Researcher: A tryptophan on a helix of the target, an HK97 gp10 family phage protein, lies against a phenylalanine and a tyrosine of a 72-residue minibinder.

The target is: MAQQSFSAAVDEWVLKSQRRMLAMFQTATQYVIEDMIDRTRVDTGFLRASIVVSTSAPAAIREDARPVEGQKYPANEAYALVIAGAELGGTIWATYTASYAAYREYGTHGQAGDGMVRLAAQNWPKHVARATAEAKARVG

The starting binder is: NKKLQFAIKIPSLEDPFEEEEEEEEEEYYDFFGEGGKEYLEALRKAFKELLSPEELEKLKEIFRERRKKRKQ

The two are predicted to dock like this:
């Protein structure tokens, strides 16, 4: 067996192992984002549609954006593609770009918050465990 | 705070020893709040479940050799 062939096989094995671990992370991240989305109150759908996921930088708040009267806003599913592009050592940012999102999350003086981010985050170990089990089952 | 914005950090697997080095949390609004230590430990535990002990040891050995080459 040629030494170059052996060294290339080791490099390929390392890359495959890292990609397997990355795929599990991406899956767990998709689960927690979906959990968060599922907890987001739906009226017109504006708040839910305002969620932006990025691997390069946190999204800016759209200070002046408001739902247009009579308009419905379908769920934005772009996050799955963005998460699929994440790399080891990187960061995934999620932002509710609607300016009122924090008040929905934390609540006001007389009104309990929805906790859509906090409650999804509390499920992180469950999402990781689920993603890990699926990754193991796929390998067999 | 007026923003609802957070970060999910993906560990790098280029350090085979997982040195107790800079666990400095970034100043971003952490998705898990109190610095995310439990978040990171859940991930590290999942890594060990995905990779066999044999695979883990092999990775450590490979990265150790790569570091030797860089010091050359």
């Amino acid at each position: 067996m040629a030494q170059q062939s052996f060294s290339a096989a080791v490099d390929e094995w390392v890359l495959k192992s890292q990609r397997r671990m990355l795929a599990m992370f991406q899956t767990a991240t998709q689960y927690v984002i979906e959990d968060m989305i599922d907890r987001t109150r739906v009226d017109t759908g504006f708040l839910r549609a305002s969620i932006v996921v990025s691997t390069s930088a946190p999204a800016a708040i759209r200070e002046d954006a408001r739902p247009v009267e009579g308009q419905k806003y379908p769920a934005n599913e772009a996050y799955a593609l963005v998460i699929a592009g994440a790399e080891l050592g990187g960061t995934i940012w999620a932002t509710y770009t609607a300016s009122y999102a924090a008040y929905r999350e934390y609540g006001t003086h007389g009104q309990a918050g929805d906790g859509m981010v906090r409650l999804a985050a509390q499920n992180w170990p469950k999402h990781v465990a689920r993603a890990t089990a699926e990754a193991k089952a796929r390998v067999g | 705070n007026k923003k609802l914005q957070f970060a999910i950090k993906i560990p790098s697997l280029e350090d085979p020893f997982e040195e107790e080095e800079e666990e400095e949390e970034e100043e971003y609004y952490d998705f898990f709040g109190e610095g995310g230590k439990e978040y990171l430990e859940a991930l590290r535990k999942a890594f060990k479940e995905l990779l066999s002990p044999e695979e883990l040891e092999k990775l450590k050995e490979i990265f150790r050799e790569r570091r030797k080459k860089r010091k050359q």

How does it sit?

Modeller: Its strand pairs with a target strand, while its helices cover a largely hydrophobic surface that includes that tryptophan, W124. None of these binders has been made or assayed, so structures and outcomes alike are computed. Each round is compared with the reference, the best design so far.

Researcher: The first edit is L51F. This loop leucine only grazes the target's S17 and R20.

Modeller: The modelled interface holds steady, so the reference stays. The ring settles against both residues, but binder L50 loses target M21, which may offset the gain.

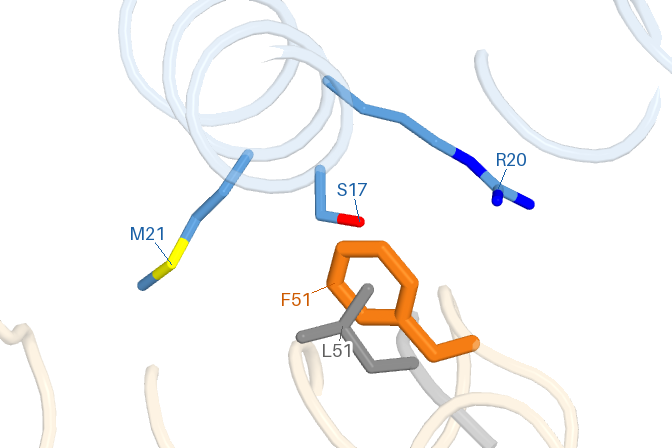
L51F near target S17, R20 and M21, with the old side chain gray, the new one orange and target residues blue. Each close-up shows one of several predicted models, with close polar atoms joined by dashes; the text goes by what most predictions agree on, which may be fewer bonds.

Researcher: What about A46G, in the second helix? The alanine brushes target M24, V128 and T132.

Modeller: The modelled interface improves, and this becomes the reference. Glycine is just as loosely engaged, although binder L13 now reaches target Q18 and binder F63 reaches target V14. The local contacts don't explain the gain.

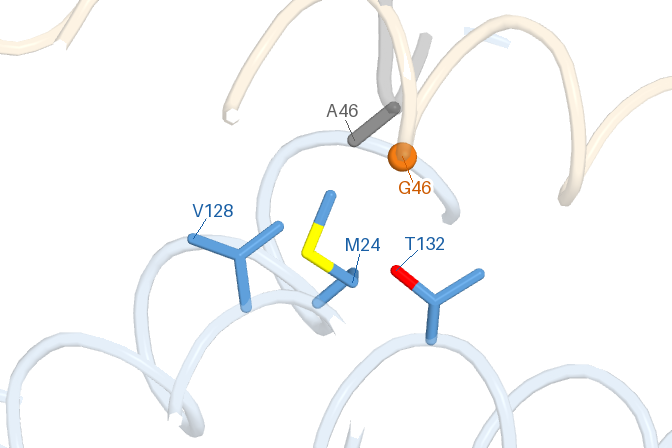
A46G with target M24, V128 and T132.

Researcher: Next come I8A and F32I together. I8, on the strand, touches target F25 and pairs with the backbone of target I92. F32, in the first helix, rests on target A121 and W124.

Modeller: The modelled interface is essentially unchanged, and neither edit is kept. A8 retains the isoleucine's contacts, while I32 has no lasting partner. Either edit could be masking the other's effect.

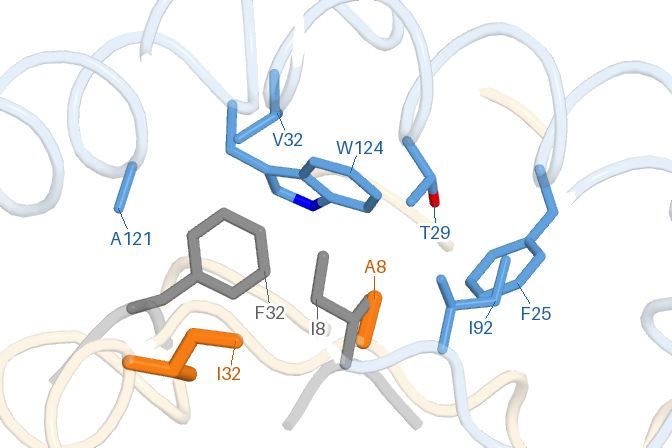
I8A and F32I with target F25, T29, V32, I92, A121 and W124.

Researcher: And L43S? This second-helix leucine lies against target F25.

Modeller: The modelled interface deteriorates. Serine hydrogen-bonds to target W124 but gives up F25. A small polar group is probably poor compensation for a leucine among hydrophobic neighbours.

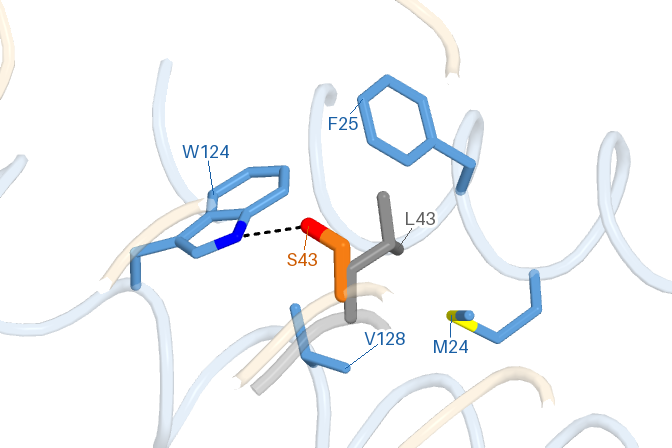
L43S with target M24, F25, W124 and V128.

Researcher: One helical turn along is F47L. The phenylalanine sits on target M21 and M24.

Modeller: With leucine, the modelled interface deteriorates. It reaches the same methionines, so I can only infer that a broad ring fits their flexible, sulfur-containing side chains better.

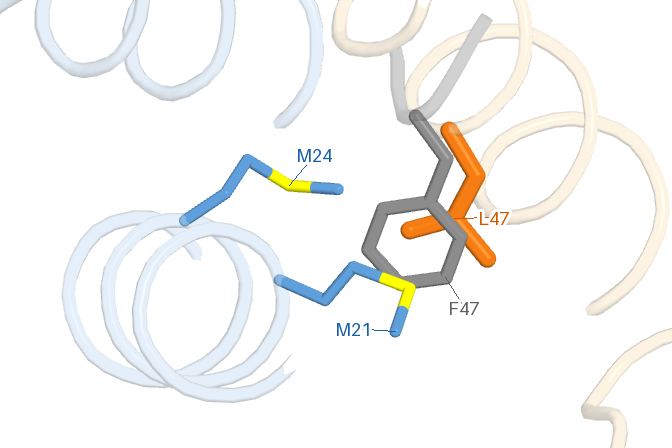
F47L with target M21 and M24.

Researcher: What does E49A do? This glutamate, also in the second helix, skims target T132 and K136.

Modeller: The modelled interface stays level, and the reference stands. Alanine is equally peripheral. Despite the nearby lysine, the negative charge seems to contribute little.

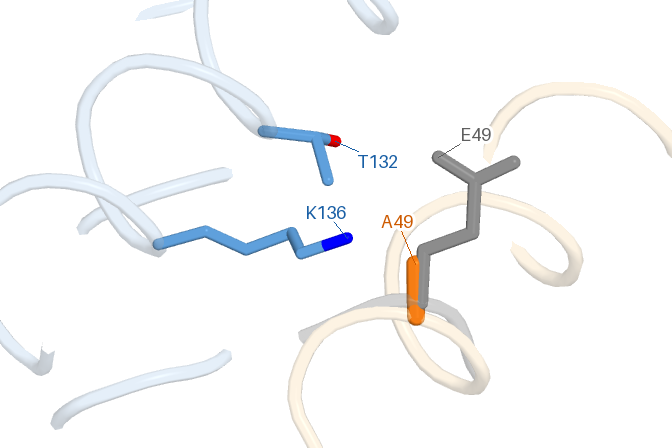
E49A with target T132 and K136.

Researcher: Now L13A is combined with L51F, both in loops. L13 touches target Q18 and L88, and its backbone hydrogen-bonds to Q18. L51 has only glancing contact with target R20 and M21.

Modeller: The modelled interface improves, and both edits enter the reference. A13 keeps the hydrogen bond and L88 but no longer packs against Q18. F51 lies on target S17 and M21, and binder F47 gains target F25. L51F was neutral earlier, which points toward the alanine, though the background has changed too.

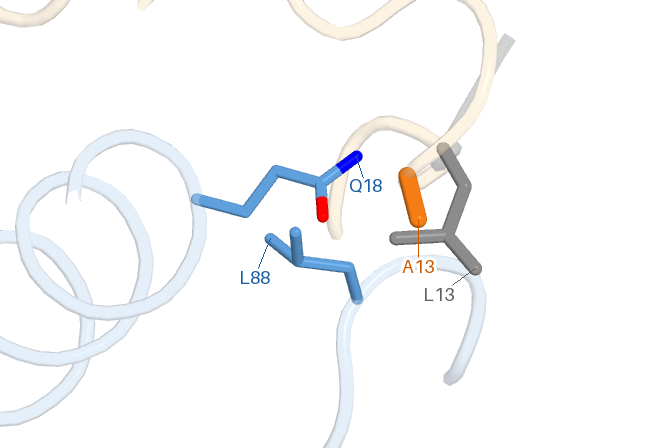
L13A with target Q18 and L88.

Researcher: Then G46A restores the methyl where glycine lightly meets target M24, V128 and T132.

Modeller: The modelled interface hardly moves, so G46 stays. Alanine makes the same faint contacts. Glycine's earlier advantage may depend on the surrounding sequence.

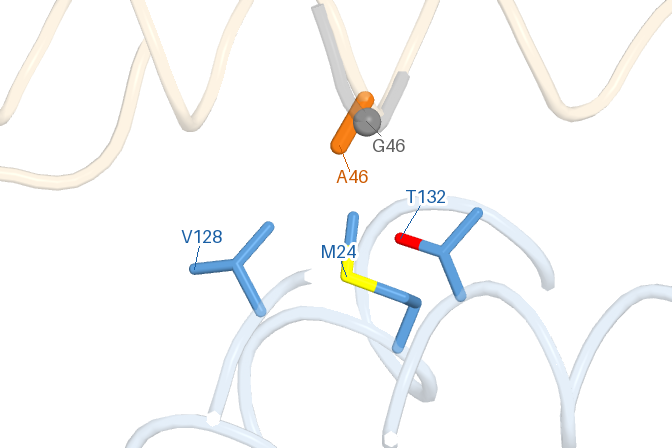
G46A with target M24, V128 and T132.

Researcher: How about I8L? The isoleucine still has target F25 and its backbone pairing with target I92.

Modeller: Here the modelled interface improves, giving a new reference. Leucine keeps both and adds target T29, which neither isoleucine nor alanine engaged. Branching farther from the backbone probably puts its bulk where this surface has room.

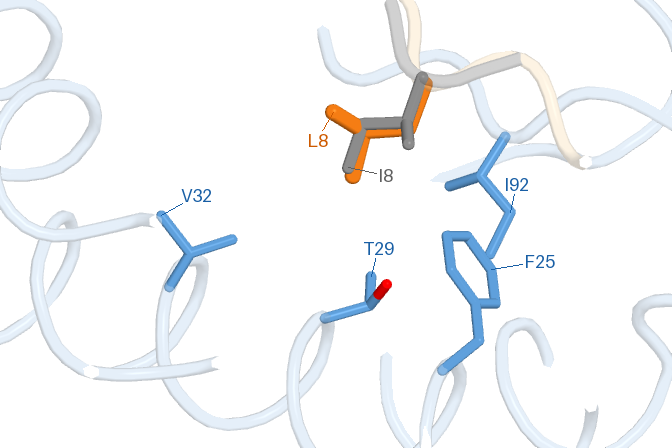
I8L with target F25, T29, V32 and I92.

Researcher: Consider Y39I, in the second helix. The tyrosine leans on target W124, and its backbone hydrogen-bonds to that residue.

Modeller: The modelled interface deteriorates. Isoleucine preserves both interactions, but binder F32 comes away from W124. The tyrosine may help organize the packing around the tryptophan.

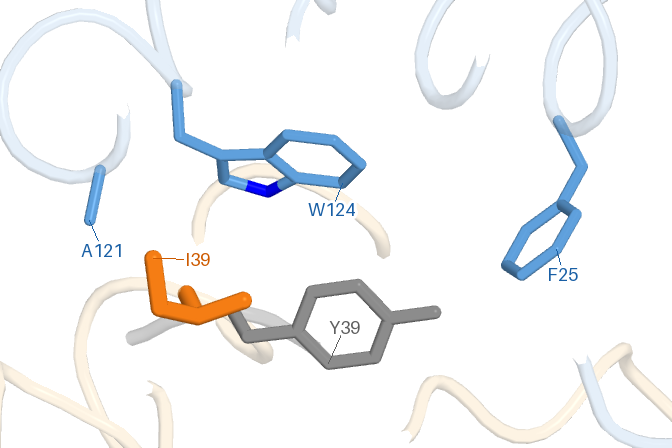
Y39I with target F25, A121 and W124.

Researcher: What happens with A13L? The alanine touches target L88 and has the backbone bond to target Q18.

Modeller: Restoring leucine makes the modelled interface deteriorate. It adds no contact, while binder L43 loses target W124 and binder F47 loses target F25. This isolates a benefit of alanine, perhaps because less bulk lets the binder seat better.

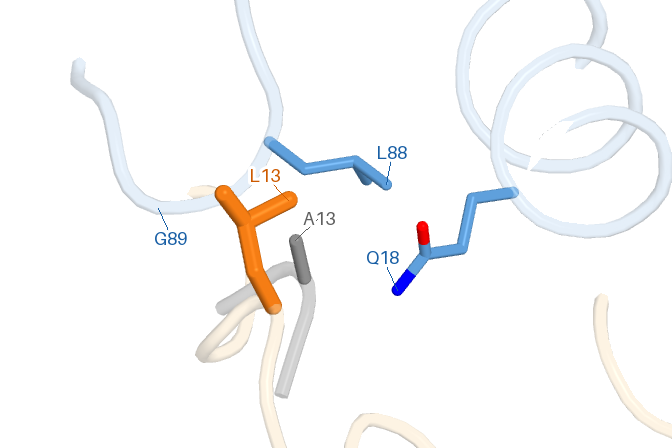
A13L with target Q18, L88 and G89.

Researcher: Take Q5Y together with Y39I. Q5, on the strand, touches and hydrogen-bonds to target T95, and Y39 is on target W124 as before.

Modeller: The modelled interface deteriorates. Y5 spreads over target P58, W93 and T95 but forfeits the hydrogen bond. I39 holds W124, and binder F32 again lets go of it. Y39I was unfavorable alone, so all we learn about Q5Y is that it doesn't rescue it.

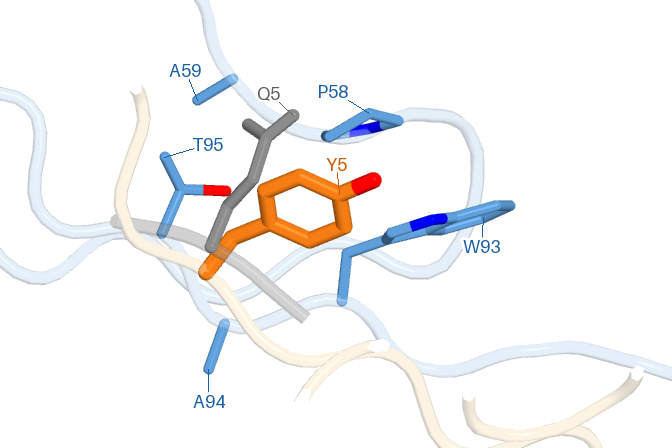
Q5Y with target P58, A59, W93, A94 and T95.

Researcher: And A7M with L50W? A7, on the strand, meets target W93. L50, in the second helix, contacts target R20, M21 and T132, with a backbone bond to R20.

Modeller: The modelled interface deteriorates sharply. M7 adds target T91. W50 keeps R20 and T132 but trades M21 for target A135 and K136. Binder F17 and F51 lose M21 as well. The bulky indole may disrupt that cluster, although the two edits can't be separated.

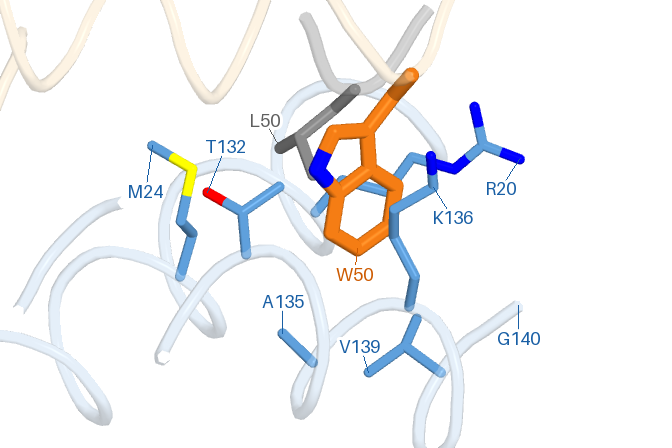
L50W with target R20, M24, T132, A135, K136, V139 and G140.

Researcher: What about P11I? This proline at the strand's end makes a backbone hydrogen bond with target G89.

Modeller: The modelled interface deteriorates by a large margin, even though isoleucine keeps that bond. The contacts say little about why. Proline's ring restricts the backbone and may set the chain's path out of the strand.

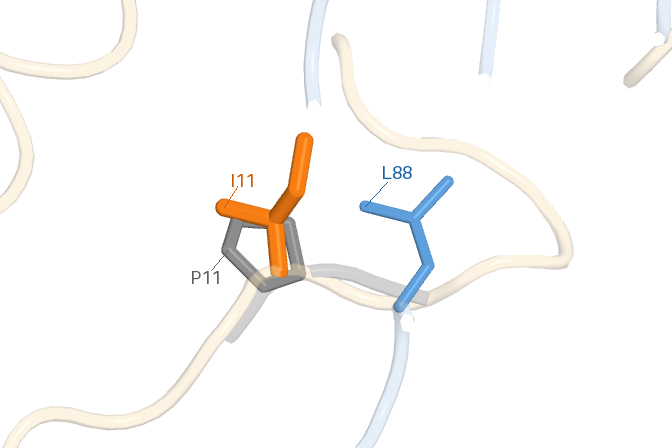
P11I with target L88.

Researcher: Now K9S with P11R. K9, on the strand, just reaches target G90 and T91, and P11 has its bond to target G89.

Modeller: The modelled interface deteriorates severely. S9 is marginally in touch with target T91 and I92, while R11 lies against G89 without the backbone bond. Losing proline is the likely cause, given P11I, but K9S may contribute.

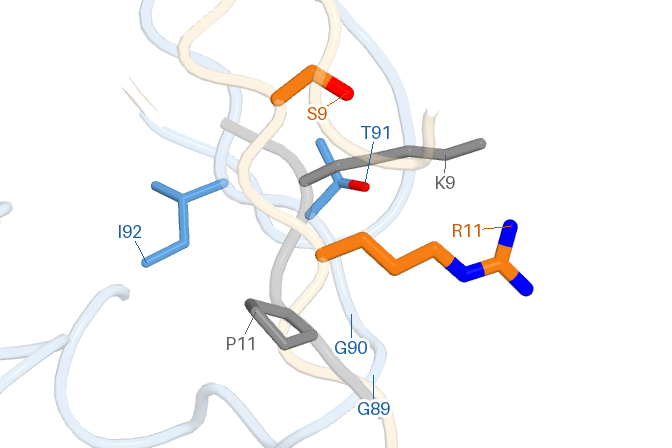
P11R and K9S with target G89, G90, T91 and I92.

Researcher: Y39F removes the hydroxyl from the tyrosine that rests on, and backbone-bonds to, target W124.

Modeller: The modelled interface deteriorates. Phenylalanine retains both interactions, but binder L43 slips off W124 and binder F47 off target F25. Neither a plain ring nor isoleucine matches tyrosine, so the hydroxyl may matter, though no target partner for it is evident.

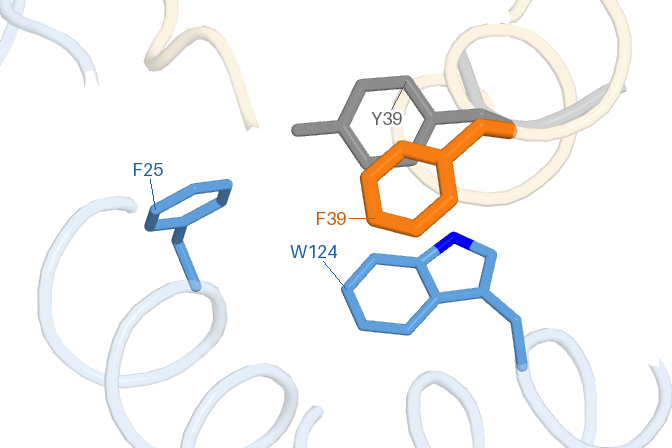
Y39F with target F25 and W124.

Researcher: How do I10Y and L59V fare together? I10, on the strand, touches target F25, L88 and G90 and pairs with the backbone at G89 and G90. L59, in the third helix, covers target W13, V14 and S17.

Modeller: The modelled interface deteriorates greatly. Y10 gains hydrogen bonds to target T29 and the backbone of F25, but loses the pairing with G89. V59 no longer reaches V14, and the salt bridge from binder R66 to target D11 disappears. Crowding at the strand or loosening of the helix could each be responsible.

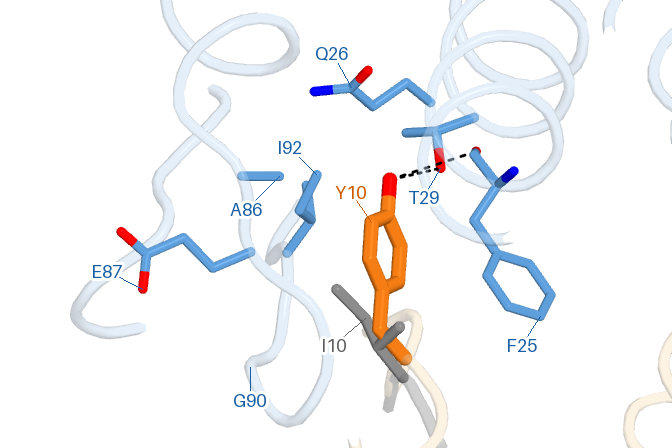
I10Y with target F25, Q26, T29, A86, E87, G90 and I92.

Researcher: Which design comes out best overall?

Modeller: The one carrying I8L, L13A, A46G and L51F. Its modelled interface improves greatly on the start, and the predicted pose is confident.

Its sequence is: NKKLQFALKIPSAEDPFEEEEEEEEEEYYDFFGEGGKEYLEALRKGFKELFSPEELEKLKEIFRERRKKRKQ

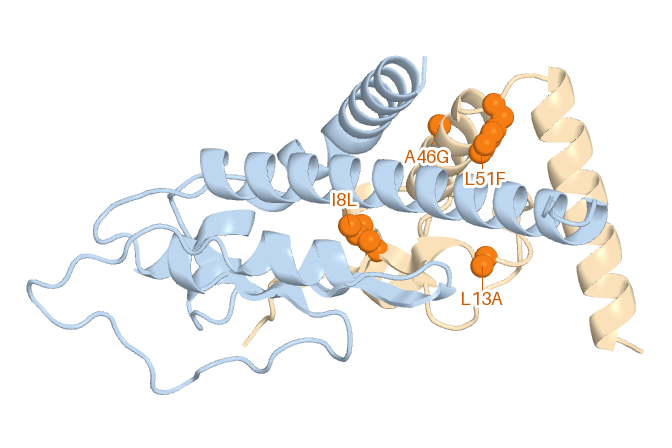
The whole final complex, with the target pale blue, the binder pale orange and side chains that differ from the start as orange spheres.

Researcher: So what does this target want from a binder?

Modeller: The predictions favor a strand whose backbone pairs along the target from G89 to Y96, with hydrophobic side chains at binder positions 4, 6, 8 and 10. Leucine suits position 8, reaching target F25 and T29, followed by proline at 11 and a small alanine at 13.

In the second helix, they favor binder Y39 against target W124, L43 against target F25, and the ring of F47 over target M21 and M24. Binder position 46 works with glycine or alanine, and 49 needs no charge. The best model also has binder L50 and F51 on target M21, L59 and I62 on target W13 and V14, and R66 paired with target D11, though their individual contributions are unresolved.

The predictions argue against replacing binder P11 or Y39, putting a small polar residue at 43, or shrinking F47. Be wary of large aromatics at binder positions 10 and 50, although each appeared only alongside another edit. Here, reaching more target residues often comes at the expense of packing elsewhere.